Antibody Fv variants against a pyridoxamine 5'-phosphate oxidase

A loop that carries hydrophobic side chains, exposed backbone and a lysine within a few residues poses a mixed chemical problem. A binder has to cover the greasy parts without stranding the polar groups it takes out of water. This site on pyridoxamine 5'-phosphate oxidase from Eubacteriales was such a loop, with aromatic and charged residues nearby.

The target sequence was: MDKIIEFLEKNNIGILATSENDKPHGRPHHIHLIKDGKFYFTTANTKKAFAQLKGNPYVEFIVTTSDFVTVRLSGKIEFAKDLAEKQLVIDNAPLVAKGYKTADNPIFEVFYLQHGEAIYSNILSGKPDEVFSF

The starting Fv was: VH: EVQLVQSGAEVKKPGASVKVSCKASGYTFTGYAIHWVRQAPGQGLEWIGGINLELGLAIYRRKFQGRVTMTADTSTSTVYMELSSLRSEDTAVYYCARVDDSVFDYWGQGTLVTVSS VL: DVQVTQSPSSLSASVGDRVTITCRSSQSLTGVKGEDELSWYLHKPGKAPQLLIYEASNRASGVPDRFSGSGSGTDFTLTISSLQPEDFATYYCMQSDETPWTFGQGTKVEIK

Predicted structure:
Amino acid sequence: MDKIIEFLEKNNIGILATSENDKPHGRPHHIHLIKDGKFYFTTANTKKAFAQLKGNPYVEFIVTTSDFVTVRLSGKIEFAKDLAEKQLVIDNAPLVAKGYKTADNPIFEVFYLQHGEAIYSNILSGKPDEVFSF
Amino acid sequence: EVQLVQSGAEVKKPGASVKVSCKASGYTFTGYAIHWVRQAPGQGLEWIGGINLELGLAIYRRKFQGRVTMTADTSTSTVYMELSSLRSEDTAVYYCARVDDSVFDYWGQGTLVTVSS
Amino acid sequence: DVQVTQSPSSLSASVGDRVTITCRSSQSLTGVKGEDELSWYLHKPGKAPQLLIYEASNRASGVPDRFSGSGSGTDFTLTISSLQPEDFATYYCMQSDETPWTFGQGTKVEIK
Repeated sequence: MDKIIEFLEKNNIGILATSENDKPHGRPHHIHLIKDGKFYFTTANTKKAFAQLKGNPYVEFIVTTSDFVTVRLSGKIEFAKDLAEKQLVIDNAPLVAKGYKTADNPIFEVFYLQHGEAIYSNILSGKPDEVFSF
Repeated sequence: EVQLVQSGAEVKKPGASVKVSCKASGYTFTGYAIHWVRQAPGQGLEWIGGINLELGLAIYRRKFQGRVTMTADTSTSTVYMELSSLRSEDTAVYYCARVDDSVFDYWGQGTLVTVSS
Repeated sequence: DVQVTQSPSSLSASVGDRVTITCRSSQSLTGVKGEDELSWYLHKPGKAPQLLIYEASNRASGVPDRFSGSGSGTDFTLTISSLQPEDFATYYCMQSDETPWTFGQGTKVEIK
């Protein structure tokens, strides 16, 4: 997992896949912080993605480099329930802080993956996909 | 038995192109990536790039980007490497190699490409 | 790009000598499952390279047990415990942790 965390710190922009009534949806998204075993994301509660996450918390986050090294991070997300955890993300993610200004912004939502599956693949290596539970 | 058999030596002028073939046998062709490595006279080994045969996608070392193309013909179990806009420094022995677990476990015999005026 | 540097560039030794070649990487080569993505190859003039060692320390099939690899992270060693006449060759380490895959500059072993 340490190498996968290192990869995601270097390559923190990918596609977040969500679902709605058995239909997939995807959009560009960021991991903003990896801390204490949690992969943190943000959204506004005015967005369709927020409603989708509330309706089905199972997601996959996919990052692929130009050399076709891919990490797929999947599991059940949880929303941060208290201001302290939202403040943690604000304090450690300058672009989030610039966009939302304060952790108590009424549209600001923080969610994270803490448990799930990570899949590492490389099209040149000749290795099968490498699967990790976390 | 796994074998990679390459096409014969080539002599080319600067500015020309060369296409080297690598015919695989003894294993499931699309199950392994094929990479290309070269050695210029008096020099070490240099990785050129590789192709994933299941996906048909190739990745090249940046210095070769725009001059090299790797393709495959699954009906003949053959990989091709084409290098264009040849220069004298492209004179080398070119090897294809099969990849397993991030290593080159089987190699072709090599193809000498000579680029001279 | 990850750089790998071999030492020495060449050496001369007698049959039966113990030979040690080092390979140093500009960054850790430890892969996602903890394996080191460092391999060693033997190359004789007019022949294809031959895999000797994979994942830093594992001998490839058919490689004599006088060849051994060791090290981890950034520092790796190939050892030939008792040099034989057929071991005259150039030896290369290669990292395959990150694209582009890169070779050391080679170590030429000459038999006295």

H: and L: mark the binder's heavy and light chains, target residues have no prefix, and numbering is sequential along each chain. All structures and outcomes were computed rather than measured, each effect resting on a model's assessment of the predicted interface.

At the start, the heavy chain gathered around target F68, I123 and L124, both chains met S125, and the light chain reached K3, K127 and the strand bearing E130 and F132. Each candidate was compared with the reference, the best design up to that point.

Following H:D101N, the complex was predicted to be more stable. The aspartate in CDR-H3 had only grazed target S125 through P128, and the asparagine lay just as loosely along S125 through K127. The substitution removed a charge while keeping the shape, but the contacts did not explain the gain. This candidate became the reference.

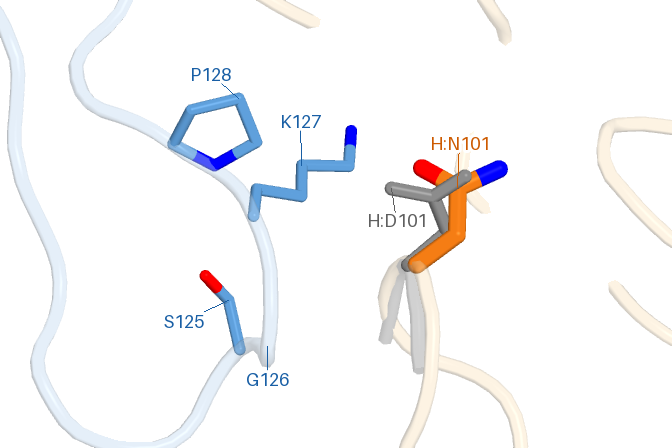
H:D101N beside target S125, G126, K127 and P128, with the old side chain gray, the new one orange and target residues blue. In every panel, a dashed line is a polar contact in that particular model; a bond that most other predictions lack is treated as absent in the text.

Carrying H:N52G, L:K33G and L:D97F, the binder was predicted to bind far worse than the reference. H:N52 had hydrogen-bonded to the I123 backbone, L:K33 had rested against E130, and L:D97 had formed a salt bridge with K3. The new complex could not be modelled reliably, and no single substitution could be blamed.

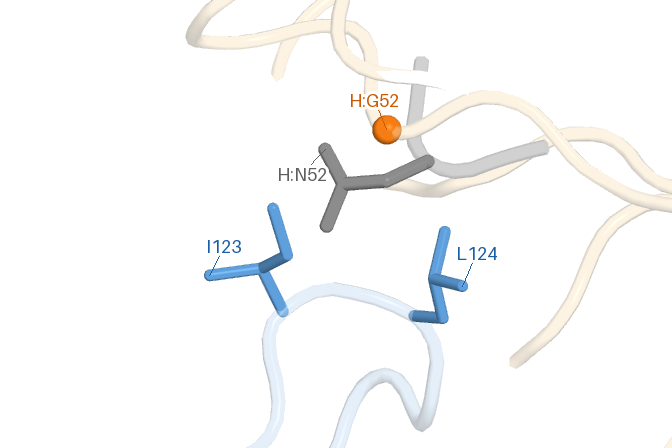
H:N52G beside target I123 and L124.

H:L53I, H:F104Y and L:E37L were examined together, and they enhanced predicted binding. Neither heavy-chain position held a steady target contact before or after. L:E37L gave up a salt bridge to K127, which gained a hydrogen bond from H:N101. Meanwhile L:T99 went from packing against D67 to hydrogen-bonding with it, and H:H35 lost its packing with L124. The rearranged polar contacts may have helped, but the credit belonged to the set, which was carried forward whole.

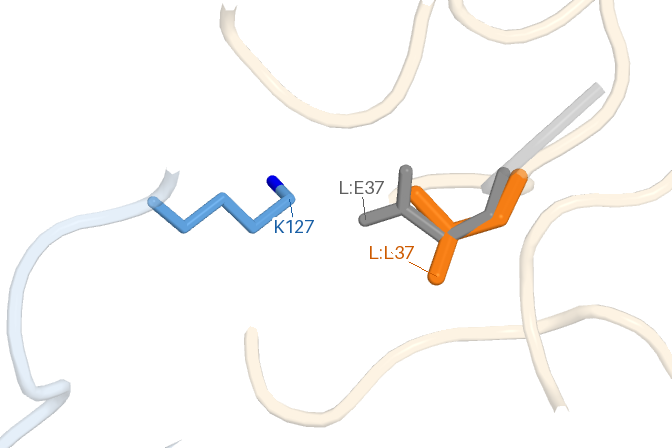
L:E37L beside target K127.

Following H:G56Q, the modelled complex was about as stable as the reference, which was kept. Neither residue at this CDR-H2 position engaged the target steadily, so the added amide presumably had no partner to find.

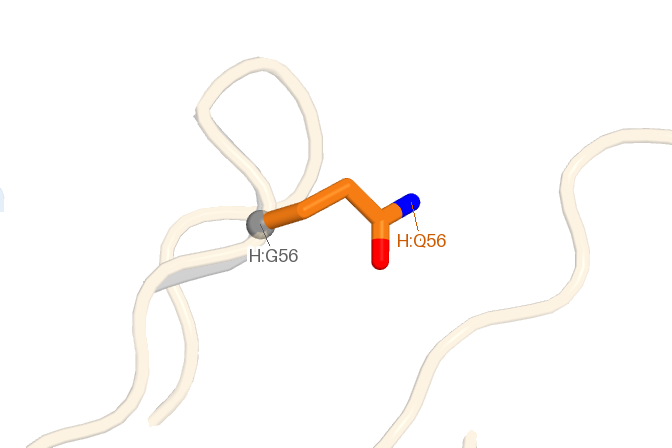
H:G56Q, with no target residue near enough to draw.

With H:G50P, H:D100P and L:E55R, the binder was expected to bind far worse. H:G50 had lain at the edge of L124, H:D100 had skimmed G126, and L:E55 had formed a salt bridge with K127. No dependable pose emerged. The prolines might have strained the backbone, or the arginine repelled the lysine, but these effects were not separated.

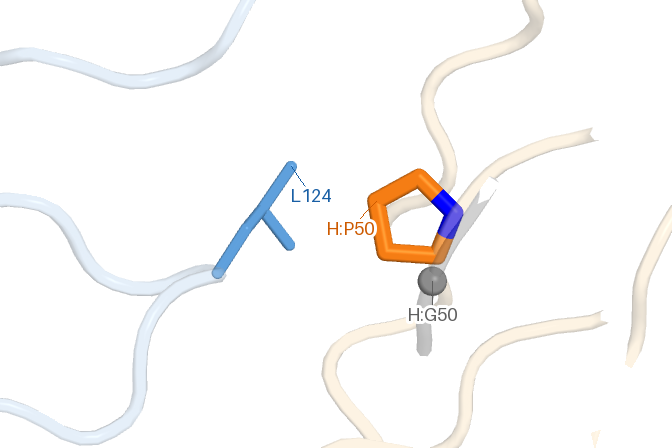
H:G50P beside target L124.

H:I51L left predicted binding essentially unaffected and was not kept. Both isomers only brushed L124, so moving the branch in the side chain apparently mattered little.

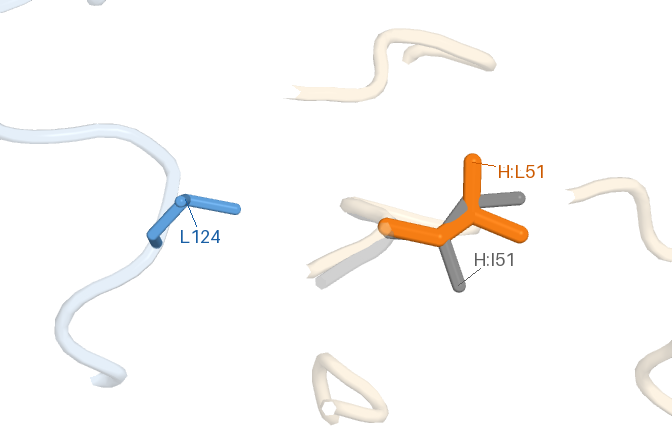
H:I51L beside target L124.

Following H:S102K, the complex was predicted to be far less stable. This CDR-H3 serine had hydrogen-bonded to the S125 backbone through both its own backbone and its hydroxyl. With lysine, the binder could not be placed with confidence. A long, charged side chain probably did not fit where the main chains approached so closely.

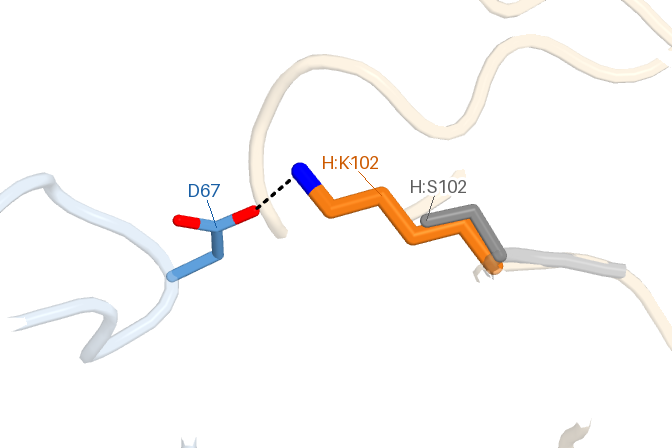
H:S102K with target D67, the old binder laid onto the new pose.

Carrying L:V32Y, the binder was computed to bind far worse than the reference. The CDR-L1 valine had nestled among target K3, Y120, E130 and F132. The tyrosine gave no trustworthy pose, and the likely reading was that a niche suited to a compact aliphatic group could not take a phenol ring.

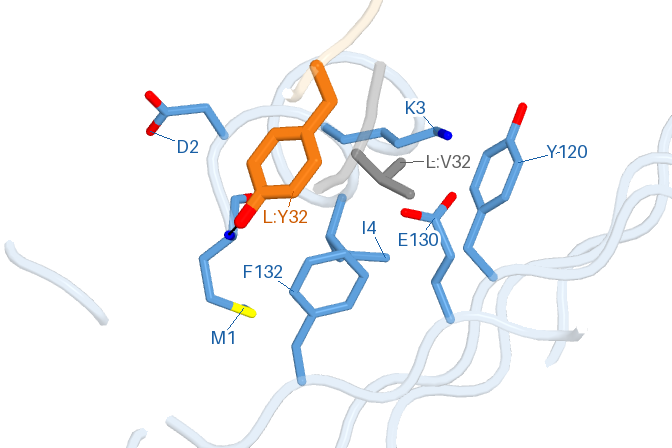
L:V32Y among target M1, D2, K3, I4, Y120, E130 and F132.

When L:D97V was examined, predicted binding was about the same, and the reference stood. The salt bridge to K3 disappeared, as did the hydrogen bond from the L:T30 backbone to that lysine. Instead, L:T30 leaned against K3 and L:V32 reached I4. Either the new packing compensated or the polar contacts had been worth little.

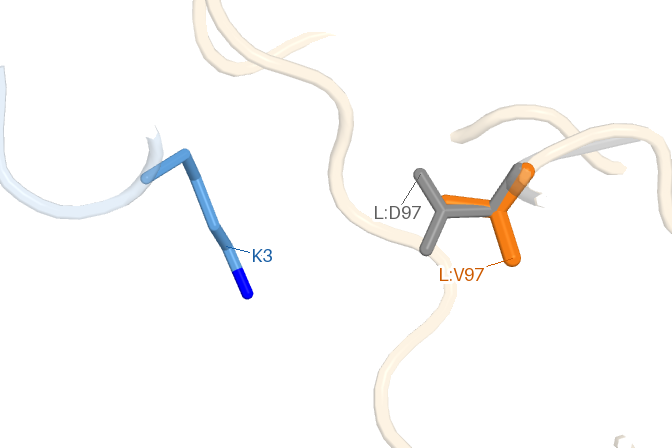
L:D97V beside target K3.

Following L:W101L, the modelled complex was far less stable. The CDR-L3 tryptophan had lain against S125, and with leucine the binding arrangement became uncertain. Hydrophobicity alone seemed insufficient here. The broad indole may have supported both the target loop and the surrounding binder residues.

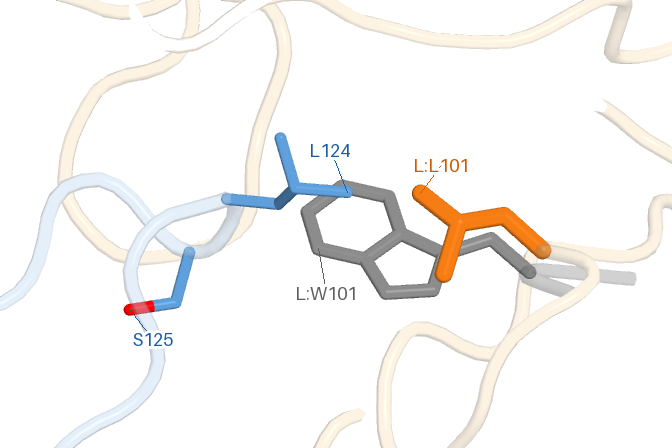
L:W101L beside target L124 and S125.

Carrying L:K33R, the binder was predicted to bind like the reference, so lysine stayed. The lysine had rested on E130 and F132. Arginine added a salt bridge to E130, but lost the F132 packing and brought its positive charge near K127, changes that plausibly cancelled.

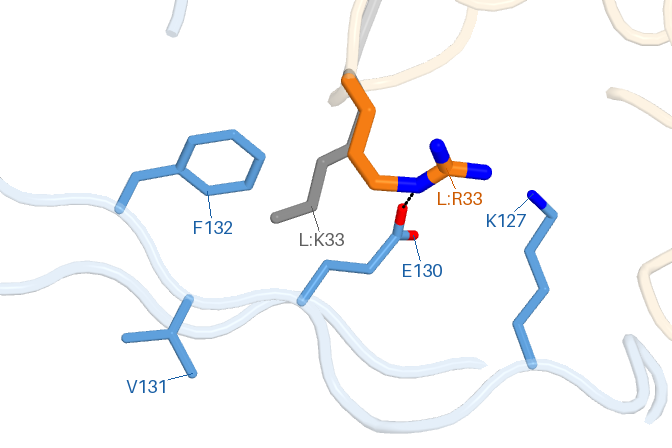
L:K33R beside target K127, E130, V131 and F132.

Together, H:G50K, L:S28G and L:L37D greatly diminished predicted binding. The original residues had made only glancing contact with L124, K3 and K127, respectively, and the new pose was too uncertain to read. Both candidates that replaced H:G50 fared badly, hinting at limited room beside L124, although each carried other substitutions that could have been responsible.

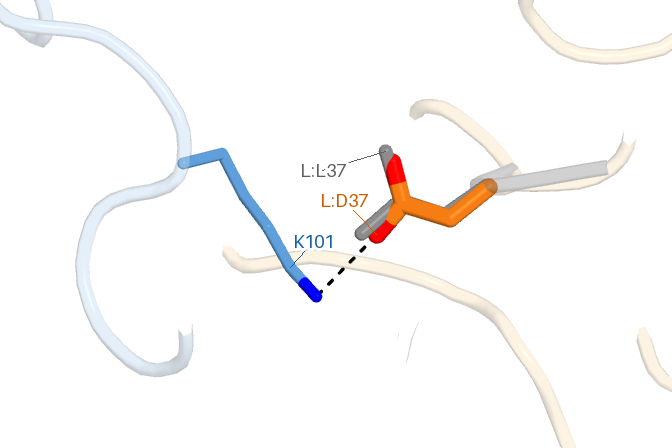
L:L37D with target K101, the old binder laid onto the new pose.

Following H:D100I, the computed complex was about equally stable, and the reference was retained. The aspartate had skimmed G126, and the isoleucine lay lightly beside S125 and G126. Hydrogen bonds from H:N101 to K127 and from the H:S102 hydroxyl to S125 were lost, suggesting that neither was essential.

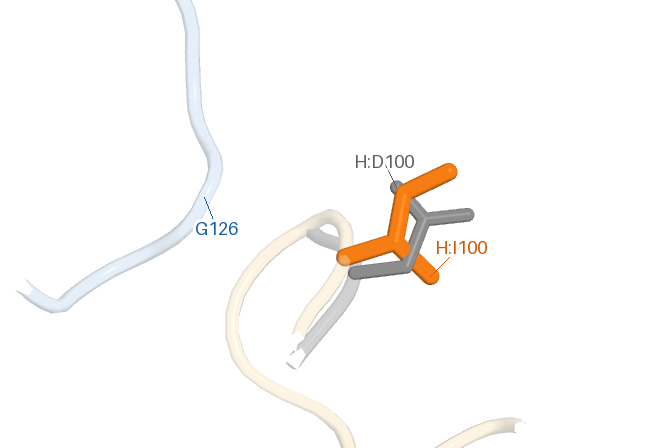
H:D100I beside target G126.

With H:N52P, H:L55F and L:E98R, the binder was expected to bind like the reference, and the set was not adopted. Proline lost the asparagine's hydrogen bond to I123 but packed against I123 and L124, while phenylalanine kept the I123 contact and added F68. Arginine put a like charge near K3, where glutamate had made no steady contact. Elsewhere H:H35 regained its L124 packing, H:L57 left I123, and the H:N101 bond to G126 and the H:S102 hydroxyl bond to S125 lapsed. Added nonpolar contact may have offset the polar losses.

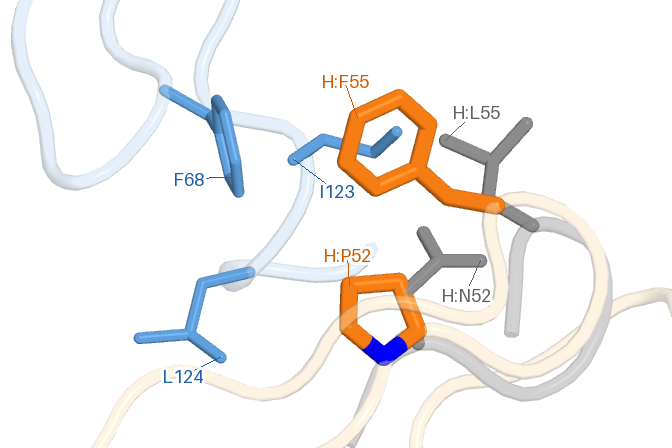
H:N52P and H:L55F beside target F68, I123 and L124.

L:G31A diminished predicted binding and was set aside. The glycine had scarcely reached K3 and the alanine made no lasting contact, so the contacts offered little explanation. CDR-L1 may have needed a backbone conformation favored by glycine to seat the adjacent L:V32.

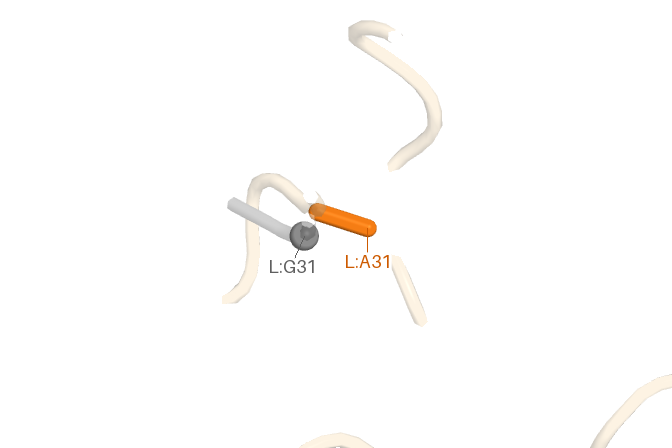
L:G31A, with no target residue near enough to draw.

Following the reversion H:N101D, the complex was predicted to be less stable, so asparagine stayed. Aspartate kept the backbone bond to G126 and turned the hydrogen bond with K127 into a salt bridge. The H:S102 hydroxyl bond was lost, but other candidates had tolerated that. The result agreed with the first candidate, and perhaps desolvating a carboxylate here cost more than an ion pair could repay.

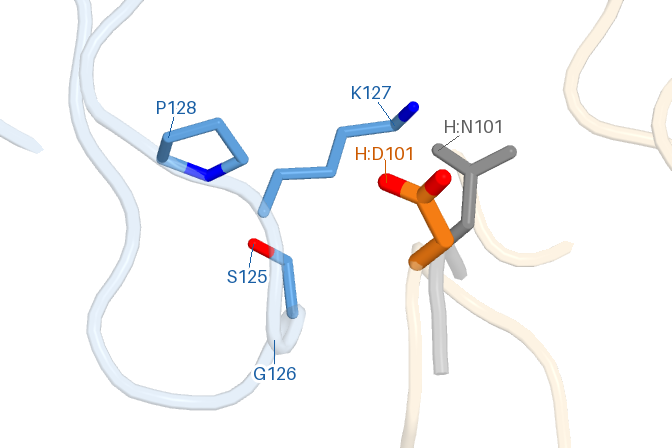
H:N101D beside target S125, G126, K127 and P128.

Carrying H:A33P, the binder was predicted to bind better than the reference, and it took its place. The CDR-H1 alanine had hardly reached I123 and L124, whereas the proline ring sat against L124 and G126, and H:H35 packed against L124 again. The closer fit apparently outweighed losing the H:N101 hydrogen bond to K127 and the H:S102 hydroxyl bond to S125.

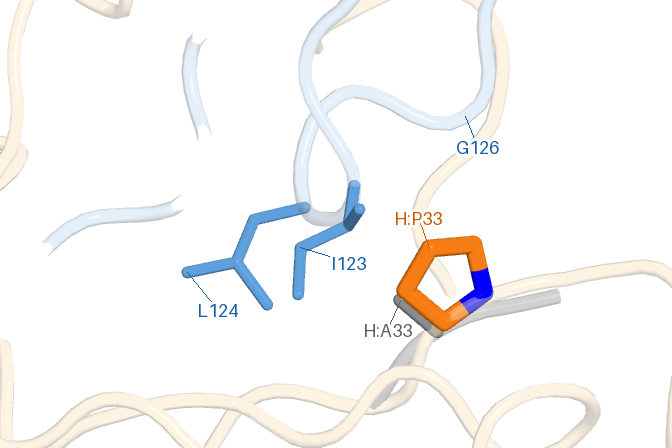
H:A33P beside target I123, L124 and G126.

That candidate was the best overall. It combined H:A33P, H:L53I, H:D101N, H:F104Y and L:E37L, had a confidently modelled interface, and was predicted to bind far better than the start.

Its sequence was: VH: EVQLVQSGAEVKKPGASVKVSCKASGYTFTGYPIHWVRQAPGQGLEWIGGINIELGLAIYRRKFQGRVTMTADTSTSTVYMELSSLRSEDTAVYYCARVDNSVYDYWGQGTLVTVSS VL: DVQVTQSPSSLSASVGDRVTITCRSSQSLTGVKGEDLLSWYLHKPGKAPQLLIYEASNRASGVPDRFSGSGSGTDFTLTISSLQPEDFATYYCMQSDETPWTFGQGTKVEIK

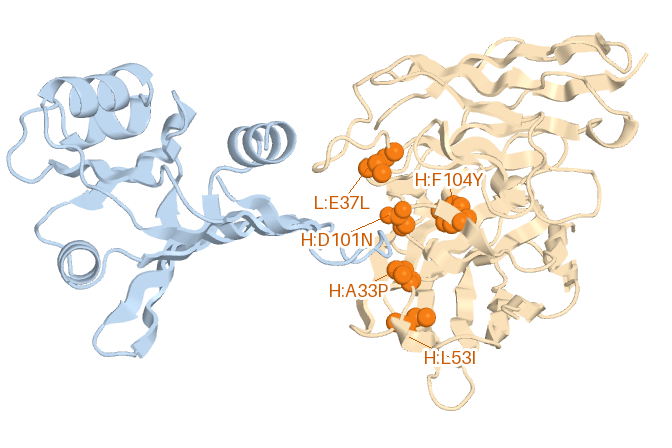
The final complex, with the target pale blue, the binder pale orange and side chains that differ from the start as orange spheres.

The predictions favored a binder that enclosed the target loop from I123 to K127 with close nonpolar packing while hydrogen-bonding to its backbone. H:P33, H:W47, H:L55, H:L57 and H:I59 covered the patch formed by F68, I123 and L124, and H:V99 and the large aromatic L:W101 flanked S125. H:H35, H:N52, H:N101 and H:S102 supplied the bonds to the backbone, although H:N52 could be replaced in one combination. Beside K127, a neutral amide at H:101 was preferred to a carboxylate, while L:E35 provided a salt bridge. Near Y120 and F132, the preference was for compact L:V32 preceded by glycine.

The predictions argued against lysine at H:102, a bulky ring at L:32, shrinking L:W101 to leucine and, less certainly, replacing H:G50. Salt bridges were a poor guide, since adding one to E130 or removing one from K3 made little difference. Side chains that matched the available space appeared to matter more than additional charge pairs.